# Designing an antibody Fv against the IS66 accessory protein TnpB

The target was the IS66 family insertion sequence element accessory protein TnpB from Planctomycetaceae, or possibly one domain of it.

Target sequence: MIGLSRAMRVFVCTVPTDMRRSFDGLFGMAEQLMKQDPLSGHLFVFRNRNRDRLKLMYWDKDGMAIWYKCRAKGGFQLTTDLHPSDEKQKSAEITIDELSLLLGGIDSLR

The binder was an antibody Fv, numbered here sequentially along each chain.

Starting sequences: VH: EVQLQQSGAELVKPGASVKLSCTASGFDISKYYTHWVKQRPEQGLEWIGRIFLFVRYTKYDPKFQGKATITADTSSNAAYLQLSSLTSEDTAVYFCAREDKGPLYWGQGTLVTVSS VL: DIVLTQSPASLAVSLGQRATISCRASESVYLNGNNLLHWYQQKPGQPPKLLIYRASNLESGIPTRFSGSGSRTDFTLTINPVEADDVATYYCQQSLVYSTAFGGGTKLEIK

Co-folded model of the target and the binder:
């Protein structure tokens, strides 16, 4: 179970992500594409091209954690889909509430 | 006490390779970035790259791609810098440094002298 | 890549005077509430020594005559008053995780 805190910020990688990437690959994406600190304790969200798979990565005080879900029906809808990022921006911040909706399976984009 | 101890000075011939060590005491090297920095005589500081061994992640400055290889080993609690195909341009002091939430904490440096 | 430009390249001050060293970044070094810019002192034959971290925080054991200020792209290291022990080269460094760079250095000499 992911422990969410009020101080945790949530960053979404806007580039479709190959879900075969593990710790080193996602660490590199957070650092190089998203320009964020993978060790900050913030949450990093990665979604595949088909939008049916999601990985969340975060530094948990004694290690790096990856939470991975393949959705049985529907996809993962992100509010960032409504506001396409600049081609040079590979990262967008979302709120904890937006993340909760994403994980709950509610299509908040409608 | 938190320390980085670097290997001793090296005198090497052009074309050879050298491997420098940086041993951590007082902390687990795998849980911090370890940086390598080059300083030529009477010149500034050049970042070579860094390693975060816990997830086996390395990043290099493009100028050092193919020249430098950074590794680390949890059993020895050490990071290593290998320099290949040495030339006179590689004569420098090489520092390792631990990053702790932004700032760097430095080892004593290792002088590498490349001479014919 | 973020370029750090230090000025001046060298500086001569009298004992007891103020020395001011500037570091300008080509892009903001502000990330997650912090200005990720640090200042180091380096004496000949020694490794760099941390003076100021995250723009304005004095490292433990460093005299209070060293101070740092600035934000985002423009940063200043101040030494006041300058003492003989301060003869060294000073470097700024940014520690953004996707980019790491050093300034060109500023030599401080006693006039």
């Amino acid at each position: 179970m992911i422990g969410l805190s009020r101080a945790m910020r949530v960053f979404v990688c806007t580039v479709p992500t190959d879900m075969r990437r593990s710790f080193d690959g996602l660490f590199g994406m957070a650092e190089q594409l998203m320009k964020q600190d993978p060790l900050s304790g913030h949450l990093f969200v990665f979604r595949n091209r088909n939008r049916d798979r999601l990985k969340l990565m975060y530094w948990d005080k004694d290690g790096m954690a990856i939470w991975y879900k393949c959705r049985a029906k529907g996809g993962f809808q992100l509010t960032t889909d409504l506001h396409p990022s600049d081609e040079k921006q590979k990262s967008a911040e979302i709120t904890i509430d937006e993340l909760s909706l994403l994980l709950g399976g509610i299509d908040s984009l409608r | 006490e938190v320390q980085l101890q670097q290997s001793g000075a090296e005198l090497v011939k052009p074309g050879a390779s050298v491997k420098l060590s940086c041993t951590a005491s007082g902390f687990d090297i795998s849980k911090y970035y370890t940086h390598w920095v080059k300083q030529r005589p009477e010149q500034g500081l050049e970042w070579i790259g860094r390693i975060f061994l816990f997830v086996r992640y390395t990043k290099y400055d493009p100028k050092f791609q193919g020249k430098a290889t950074i590794t680390a080993d949890t059993s020895s609690n050490a990071a290593y810098l290998q320099l290949s195909s040495l030339t006179s341009e590689d004569t420098a002091v090489y520092f390792c440094a631990r990053e702790d939430k932004g700032p760097l904490y430095w080892g004593q440096g290792t002088l590498v002298t490349v001479s014919s | 890549d973020i370029v750090l430009t230090q000025s001046p390249a060298s500086l001569a001050v009298s004992l007891g005077q103020r020395a001011t060293i500037s570091c300008r970044a080509s892009e903001s070094v502000y990330l997650n509430g912090n200005n990720l810019l640090h200042w180091y002192q380096q004496k000949p034959g020694q490794p760099p020594k941390l003076l100021i971290y995250r723009a304005s925080n004095l490292e433990s054991g460093i005299p209070t005559r060293f101070s740092g200020s600035g934000s985002r792209t423009d940063f200043t290291l101040t030494i006041n008053p300058v003492e003989a022990d301060d003869v060294a080269t000073y470097y700024c460094q940014q520690s953004l995780v996707y980019s790491t760079a050093f300034g060109g250095g500023t030599k401080l000499e006693i006039k």

The target site comprised a helical face (Phe23, Asp24, Phe27, Gly28, Glu31, Gln32), loop residues (Lys35 to Ser40, and His42) and strand residues (Arg9, Trp59, Gly63, Met64). Heavy-chain CDR-H1 and CDR-H2 lay against the helix and nearby hydrophobic side chains, while light-chain CDR-L1 and CDR-L3 met the helix end and the following loop.

All structures and outcomes here came from a predictive model rather than experiment, and real binding may differ. Each variant was built on and compared with the template, meaning the best design so far, and its changes were carried forward only if it became the new template.

## Heavy-chain Phe52 to Leu and Tyr57 to Phe; light-chain Leu31 to Val

Heavy-chain Phe52 packed against target Phe27, Leu39 and Trp59. Heavy-chain Tyr57 rested on target Phe27, Gly28 and Glu31, hydrogen-bonding to the glutamate, while light-chain Leu31 grazed target Lys35 and Gln36.

The result was a large predicted loss, with no reliable binding mode. Removing an aromatic ring or the tyrosine hydroxyl could each have contributed.

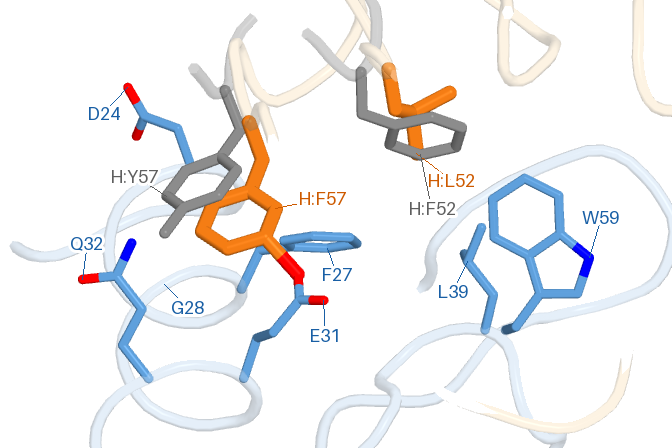
Heavy-chain Tyr57 to Phe and Phe52 to Leu near target Phe27, Glu31 and Leu39, with old side chains gray, new ones orange and target residues blue. Each close-up shows one of several predicted models, with close polar atoms joined by dashes; the text follows the consensus of the predictions, so the two can differ.

## Heavy-chain Val55 to Phe; light-chain Leu31 to Asp and Tyr98 to Trp

Heavy-chain Val55 sat against target Phe23 and Phe27. Light-chain Leu31 lay at the edge of the target loop, and light-chain Tyr98 touched target Gln32 and Lys35.

Predicted binding was much weaker, and the model could not place the Fv with confidence. Crowding at heavy-chain position 55 was one possible cause.

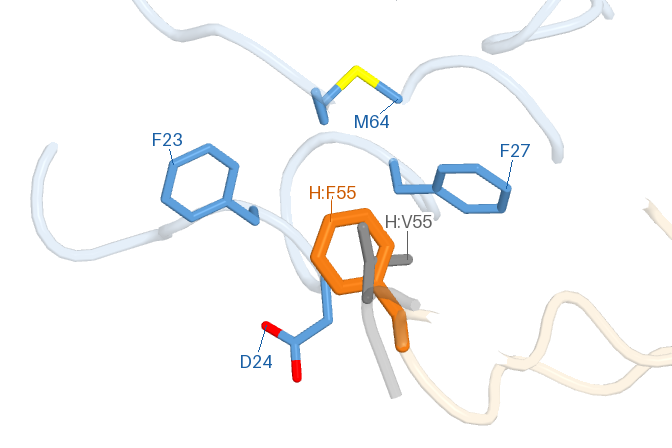
Heavy-chain Val55 to Phe beside target Phe23, Phe27 and Met64.

## Heavy-chain Lys59 to Phe; light-chain Asn32 to Gln and Val97 to Asn

Heavy-chain Lys59 leaned on target Gln32. Light-chain Asn32 hydrogen-bonded to target Arg9 and Gln36, and light-chain Val97 packed against target Glu31, Gln36 and Asp37.

These changes were predicted to impair binding severely, leaving the complex poorly defined. The longer amide may have misaligned hydrogen bonds, although no single change could be blamed.

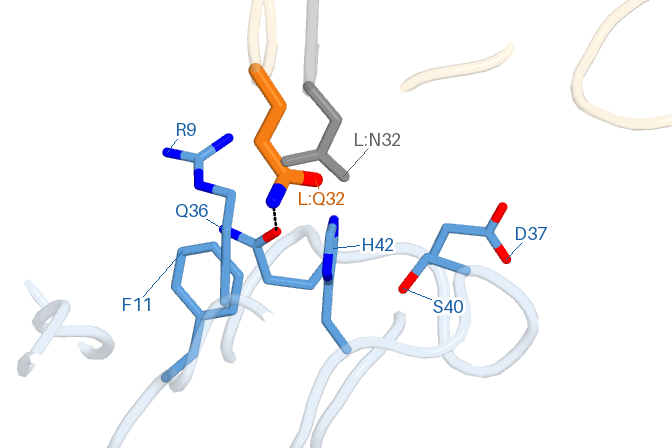
Light-chain Asn32 to Gln near target Arg9, Gln36 and His42.

## Light-chain Leu31 to Tyr

This CDR-L1 leucine only brushed target Lys35 and Gln36.

The change gave a predicted gain, and the variant became the template. The tyrosine packed against target Gln36 and Asp37 and hydrogen-bonded to Gln36 and the Asp37 backbone. A flat ring tipped with a hydroxyl probably suited this polar loop, offering reach and hydrogen bonding that leucine lacked. Elsewhere, heavy-chain Phe52 lost contact with target Trp59.

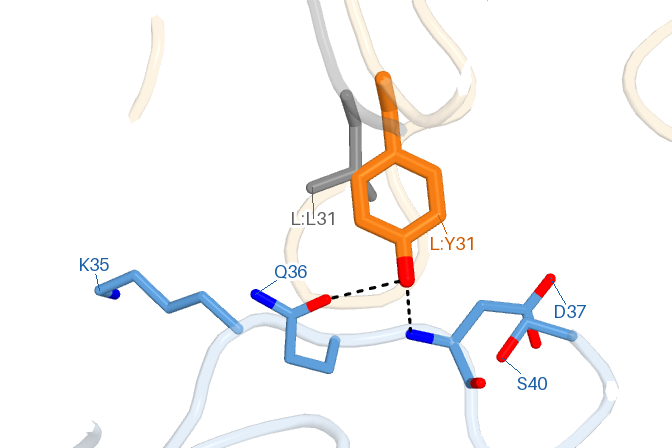
Light-chain Leu31 to Tyr beside target Lys35, Gln36 and Asp37.

## Heavy-chain Phe52 to Ala; light-chain Tyr31 to Ile and Tyr98 to Phe

Heavy-chain Phe52 now covered target Phe27 and Leu39. Light-chain Tyr31 held target Gln36 and Asp37, and light-chain Tyr98 lay against target Gln32 and Lys35.

Predicted binding fell sharply, and no dependable pose emerged. Alanine offered little hydrophobic surface, and isoleucine could not replace the tyrosine's hydrogen bonds; either might have mattered.

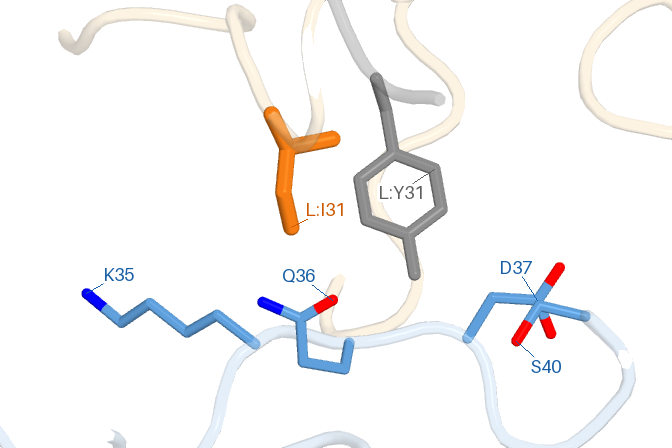
Light-chain Tyr31 to Ile near target Gln36 and Asp37.

## Heavy-chain Glu99 to Gln; light-chain Tyr31 to Arg and Tyr98 to Thr

Heavy-chain Glu99, in CDR-H3, had no consistent target partner. Light-chain Tyr31 engaged target Gln36 and Asp37, and light-chain Tyr98 met target Gln32 and Lys35.

This combination produced a predicted loss. Neither the glutamine nor the arginine made lasting contact, and the threonine reached only target Lys35. Heavy-chain Tyr33 traded its hydrogen bond to target Glu31 for one to Asp37 and touched Leu39. Heavy-chain Lys59 left target Gln32, while heavy-chain Lys31 met target Trp59. The new contacts apparently did not make up for those lost.

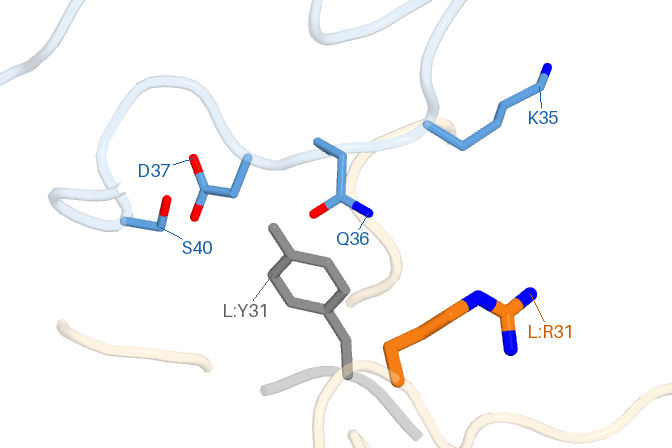
Light-chain Tyr31 to Arg near target Gln36, Asp37 and Ser40.

## Heavy-chain Arg50 to Gly and Phe52 to Met; light-chain Val97 to Phe

Heavy-chain Arg50 formed a salt bridge with target Glu31, and heavy-chain Phe52 packed against target Phe27 and Leu39. Light-chain Val97 touched target Glu31, Gln36 and Asp37.

Predicted binding was weaker. Glycine made no steady contact, methionine kept only target Leu39, and the new phenylalanine met target Glu31, Lys35 and Gln36. Heavy-chain Lys59 took over the salt bridge and light-chain Tyr98 reached target Phe27 and Glu31. However, heavy-chain Tyr33 lost both of those residues and heavy-chain Tyr57 lost its packing on Glu31, suggesting a poorer grip on the helix.

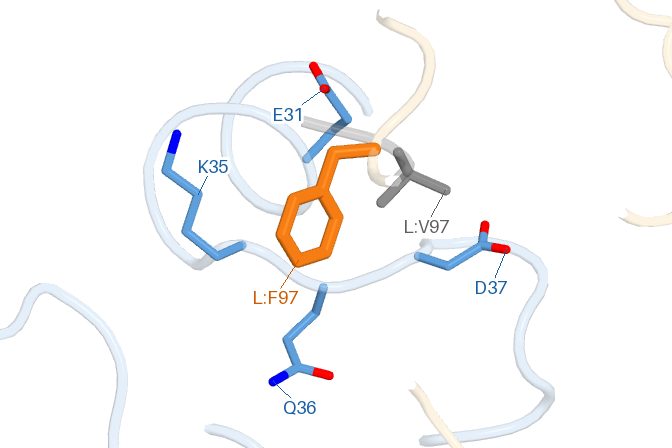
Light-chain Val97 to Phe beside target Glu31, Lys35 and Gln36.

## Light-chain Tyr31 to Trp

The tyrosine both packed against and hydrogen-bonded to target Gln36 and Asp37.

Tryptophan brought a large predicted loss, with no settled placement of the Fv. An aromatic ring alone seemed insufficient, perhaps because the indole was bulkier and lacked the terminal hydroxyl.

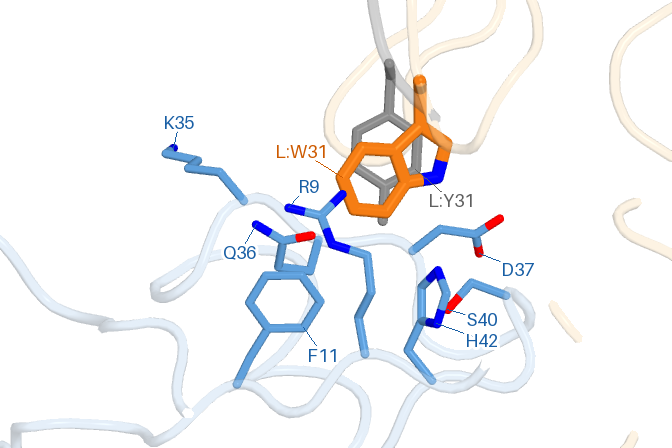
Light-chain Tyr31 to Trp near target Gln36, Asp37 and His42.

## Heavy-chain Tyr33 to Ile and Phe52 to Trp; light-chain Tyr98 to Asp

Heavy-chain Tyr33 touched target Phe27 and hydrogen-bonded to Glu31. Heavy-chain Phe52 covered target Phe27 and Leu39, and light-chain Tyr98 rested on target Gln32 and Lys35.

The variant was predicted to bind far more weakly, and its pose was uncertain. Possible causes included the lost hydrogen bond, an oversized ring and a new negative charge near the acidic part of the site.

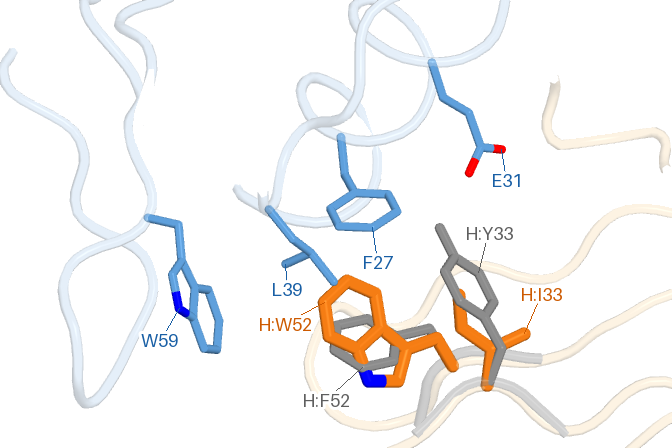
Heavy-chain Phe52 to Trp and Tyr33 to Ile, laid onto the template's pose near target Phe27, Glu31 and Leu39.

## Heavy-chain Tyr33 to Leu, Phe52 to Ile and Phe54 to Tyr

Heavy-chain Tyr33 contacted target Phe27 and Glu31, heavy-chain Phe52 met target Phe27 and Leu39, and heavy-chain Phe54 lay against target Trp59 and Gly63.

A large predicted loss followed, without a trustworthy complex. Replacing both rings beside target Phe27 may have spoiled the packing, but the changes could not be separated.

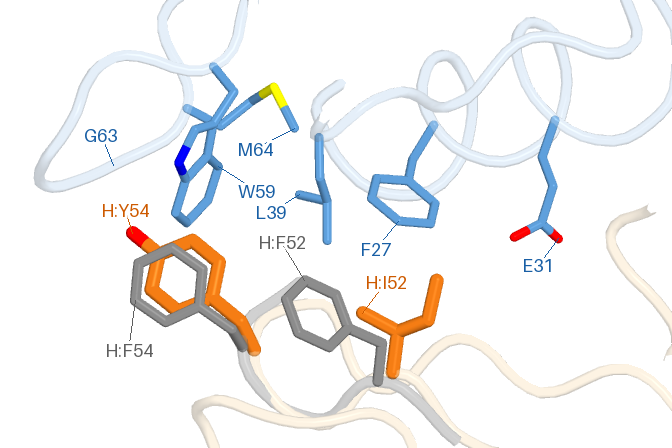
Heavy-chain Phe54 to Tyr and Phe52 to Ile, laid onto the template's pose near target Phe27, Leu39 and Trp59.

## Heavy-chain Tyr57 to Lys

This tyrosine lay across target Phe27, Gly28 and Glu31 and hydrogen-bonded to the glutamate.

Lysine was predicted to impair binding greatly, and no clear pose remained. Although its charge complemented target Glu31, a flexible chain probably could not cover the flat patch that a helical glycine leaves open to a ring.

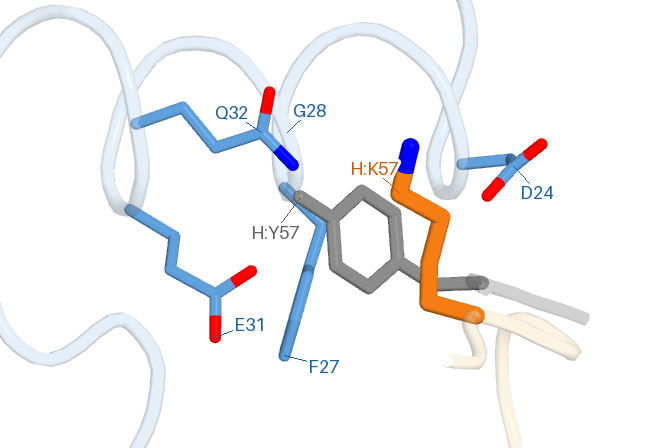
Heavy-chain Tyr57 to Lys near target Phe27, Gly28 and Glu31.

## Light-chain Tyr31 to Arg

The tyrosine, which held target Gln36 and Asp37, was this time the only residue changed.

Predicted binding was far weaker, with no convincing pose. A positive charge near target Asp37 apparently could not replace the ring and hydroxyl. The contacts did not explain why the same change had cost less in combination.

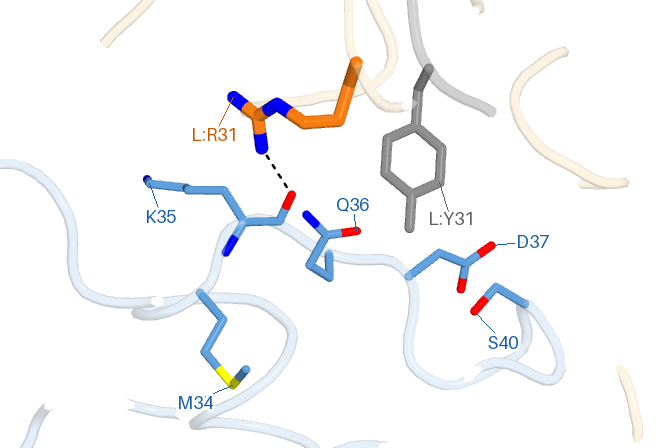
Light-chain Tyr31 to Arg beside target Lys35, Gln36 and Asp37.

## Heavy-chain Phe52 to Leu

Here the ring against target Phe27 and Leu39 was replaced on its own.

The predicted loss was large, and the Fv could not be placed reliably. Since every variant altering this position had fared worse, phenylalanine's size and shape probably mattered beyond its hydrophobicity.

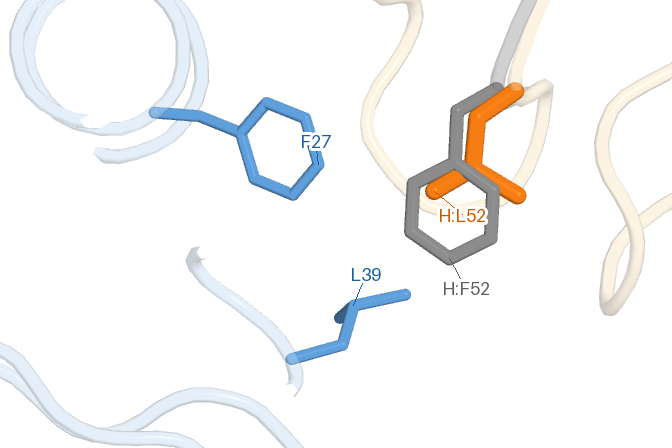
Heavy-chain Phe52 to Leu, laid onto the template's pose beside target Phe27 and Leu39.

## Heavy-chain Val55 to Met

The valine nestled against target Phe23 and Phe27.

Methionine weakened predicted binding sharply and left the pose unresolved. Together with the earlier phenylalanine variant, this suggested room for only a compact side chain.

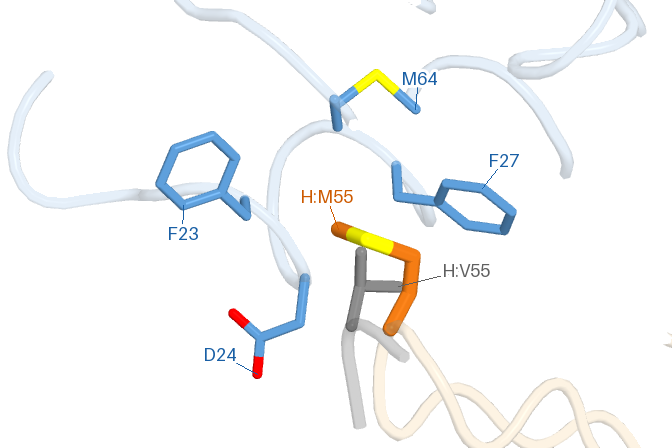
Heavy-chain Val55 to Met near target Phe23, Phe27 and Met64.

## Heavy-chain Arg56 to Asn

This CDR-H2 arginine made only glancing contact with target Asp24.

The change caused a large predicted loss, with no credible binding mode. So marginal a contact did not explain the result; longer-range attraction or loop conformation may have been involved.

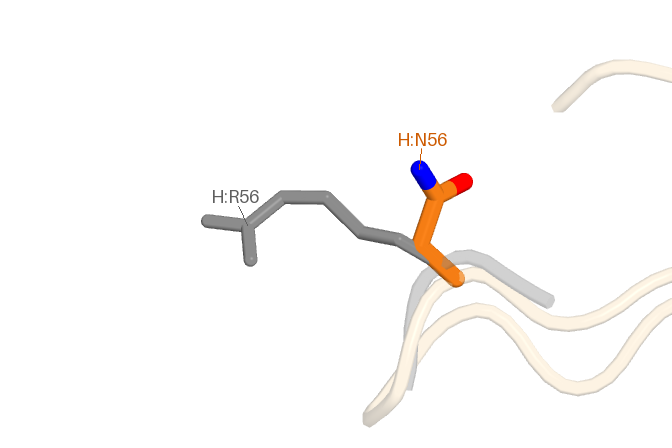
Heavy-chain Arg56 to Asn, with no target residue close enough to be drawn.

## Heavy-chain Arg50 to Lys; light-chain Ser95 to Gly and Tyr98 to Trp

Heavy-chain Arg50 paired with target Glu31. Light-chain Ser95 had no regular target contact, and light-chain Tyr98 touched target Gln32 and Lys35.

Predicted binding was stronger, and this variant became the template. Lysine preserved the salt bridge, and glycine made no steady contact. The tryptophan spread over target Glu31, Gln32, Lys35 and Gln36, and its backbone hydrogen-bonded to Gln32, while light-chain Val97 lost target Gln36. The broader ring may have helped, but it was never tested alone and had also appeared in a variant with a large predicted loss.

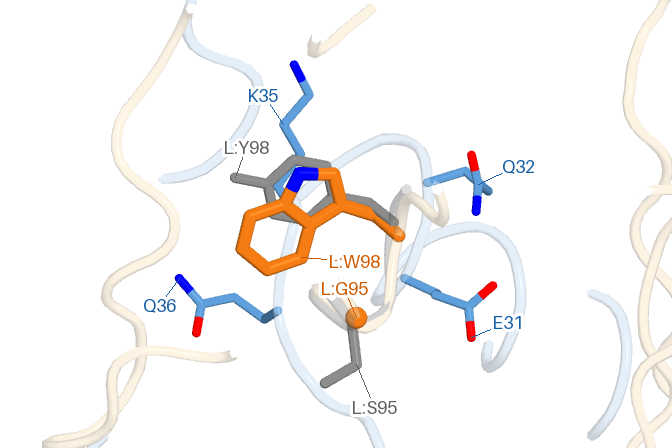
Light-chain Tyr98 to Trp and Ser95 to Gly near target Glu31, Gln32, Lys35 and Gln36.

## Heavy-chain Tyr33 to Arg, Phe54 to Leu and Lys59 to Tyr

Heavy-chain Tyr33 touched target Phe27 and hydrogen-bonded to Glu31. Heavy-chain Phe54 met target Trp59 and Gly63, and heavy-chain Lys59 rested on target Gln32.

Together these changes were predicted to improve binding, and the variant became the template. The arginine formed salt bridges with target Glu31 and Asp37 and packed against Leu39. The leucine retained target Trp59, and the new tyrosine retained target Gln32. Light-chain Asn32 gained packing and a hydrogen bond with target His42. Against this, light-chain Trp98 lost its Glu31 contact and backbone hydrogen bond, and heavy-chain Glu99 came close to the like-charged target Asp37. Bridging the target's carboxylates was a plausible source of the gain, though no variant isolated it.

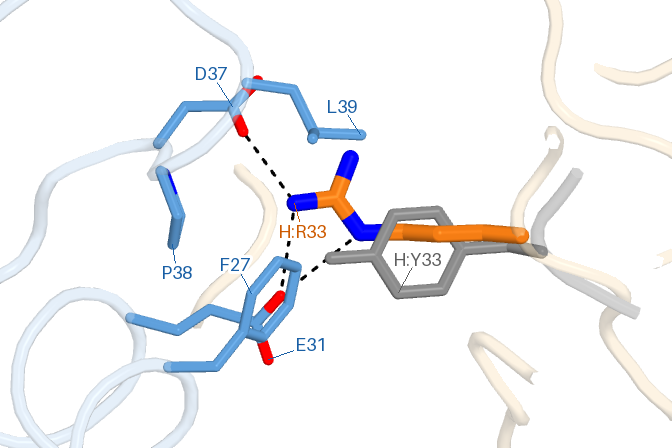
Heavy-chain Tyr33 to Arg beside target Glu31, Asp37 and Leu39.

## The resulting design

That variant was the best overall, with a confidently modelled interface and much stronger predicted binding than the start. It carried heavy-chain Arg33, Lys50, Leu54 and Tyr59, and light-chain Tyr31, Gly95 and Trp98.

Final sequences: VH: EVQLQQSGAELVKPGASVKLSCTASGFDISKYRTHWVKQRPEQGLEWIGKIFLLVRYTYYDPKFQGKATITADTSSNAAYLQLSSLTSEDTAVYFCAREDKGPLYWGQGTLVTVSS VL: DIVLTQSPASLAVSLGQRATISCRASESVYYNGNNLLHWYQQKPGQPPKLLIYRASNLESGIPTRFSGSGSRTDFTLTINPVEADDVATYYCQQGLVWSTAFGGGTKLEIK

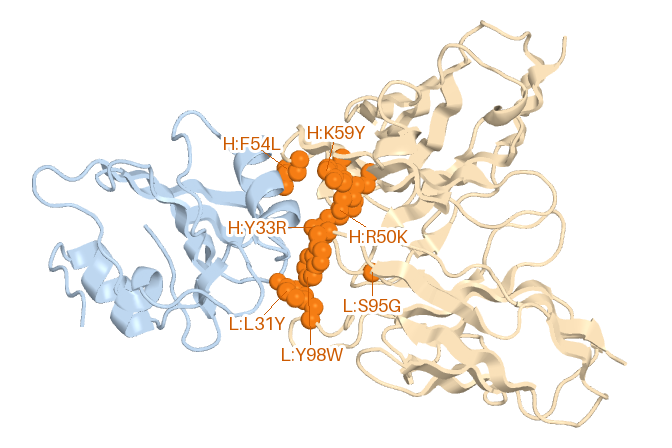
The whole final complex, with the target pale blue, the binder pale orange and side chains that differ from the start as orange spheres.

## What this target wants from a binder

The predictions favored closely fitted hydrophobic side chains around target Phe27. Heavy-chain Phe52 covered Phe27 and Leu39, compact heavy-chain Val55 met Phe23, Phe27 and Met64, and heavy-chain Tyr57 lay over Gly28 while hydrogen-bonding to Glu31. Beside them, the best design answered target Glu31 and Asp37 with positive charge from heavy-chain Arg33 and Lys50.

Along the polar loop, the best-supported preference was tyrosine at light-chain position 31, against target Gln36 and Asp37. Light-chain Asn32, Val97 and Trp98 and heavy-chain Leu54 and Tyr59 completed the interface, although their individual contributions were not established.

The predictions argued against replacing heavy-chain Phe52, Tyr57 or Arg56, enlarging heavy-chain Val55, or exchanging light-chain Tyr31 for tryptophan or arginine. They favored positive charge where it could reach a target carboxylate, but not at the expense of the rings at heavy-chain position 57 and light-chain position 31.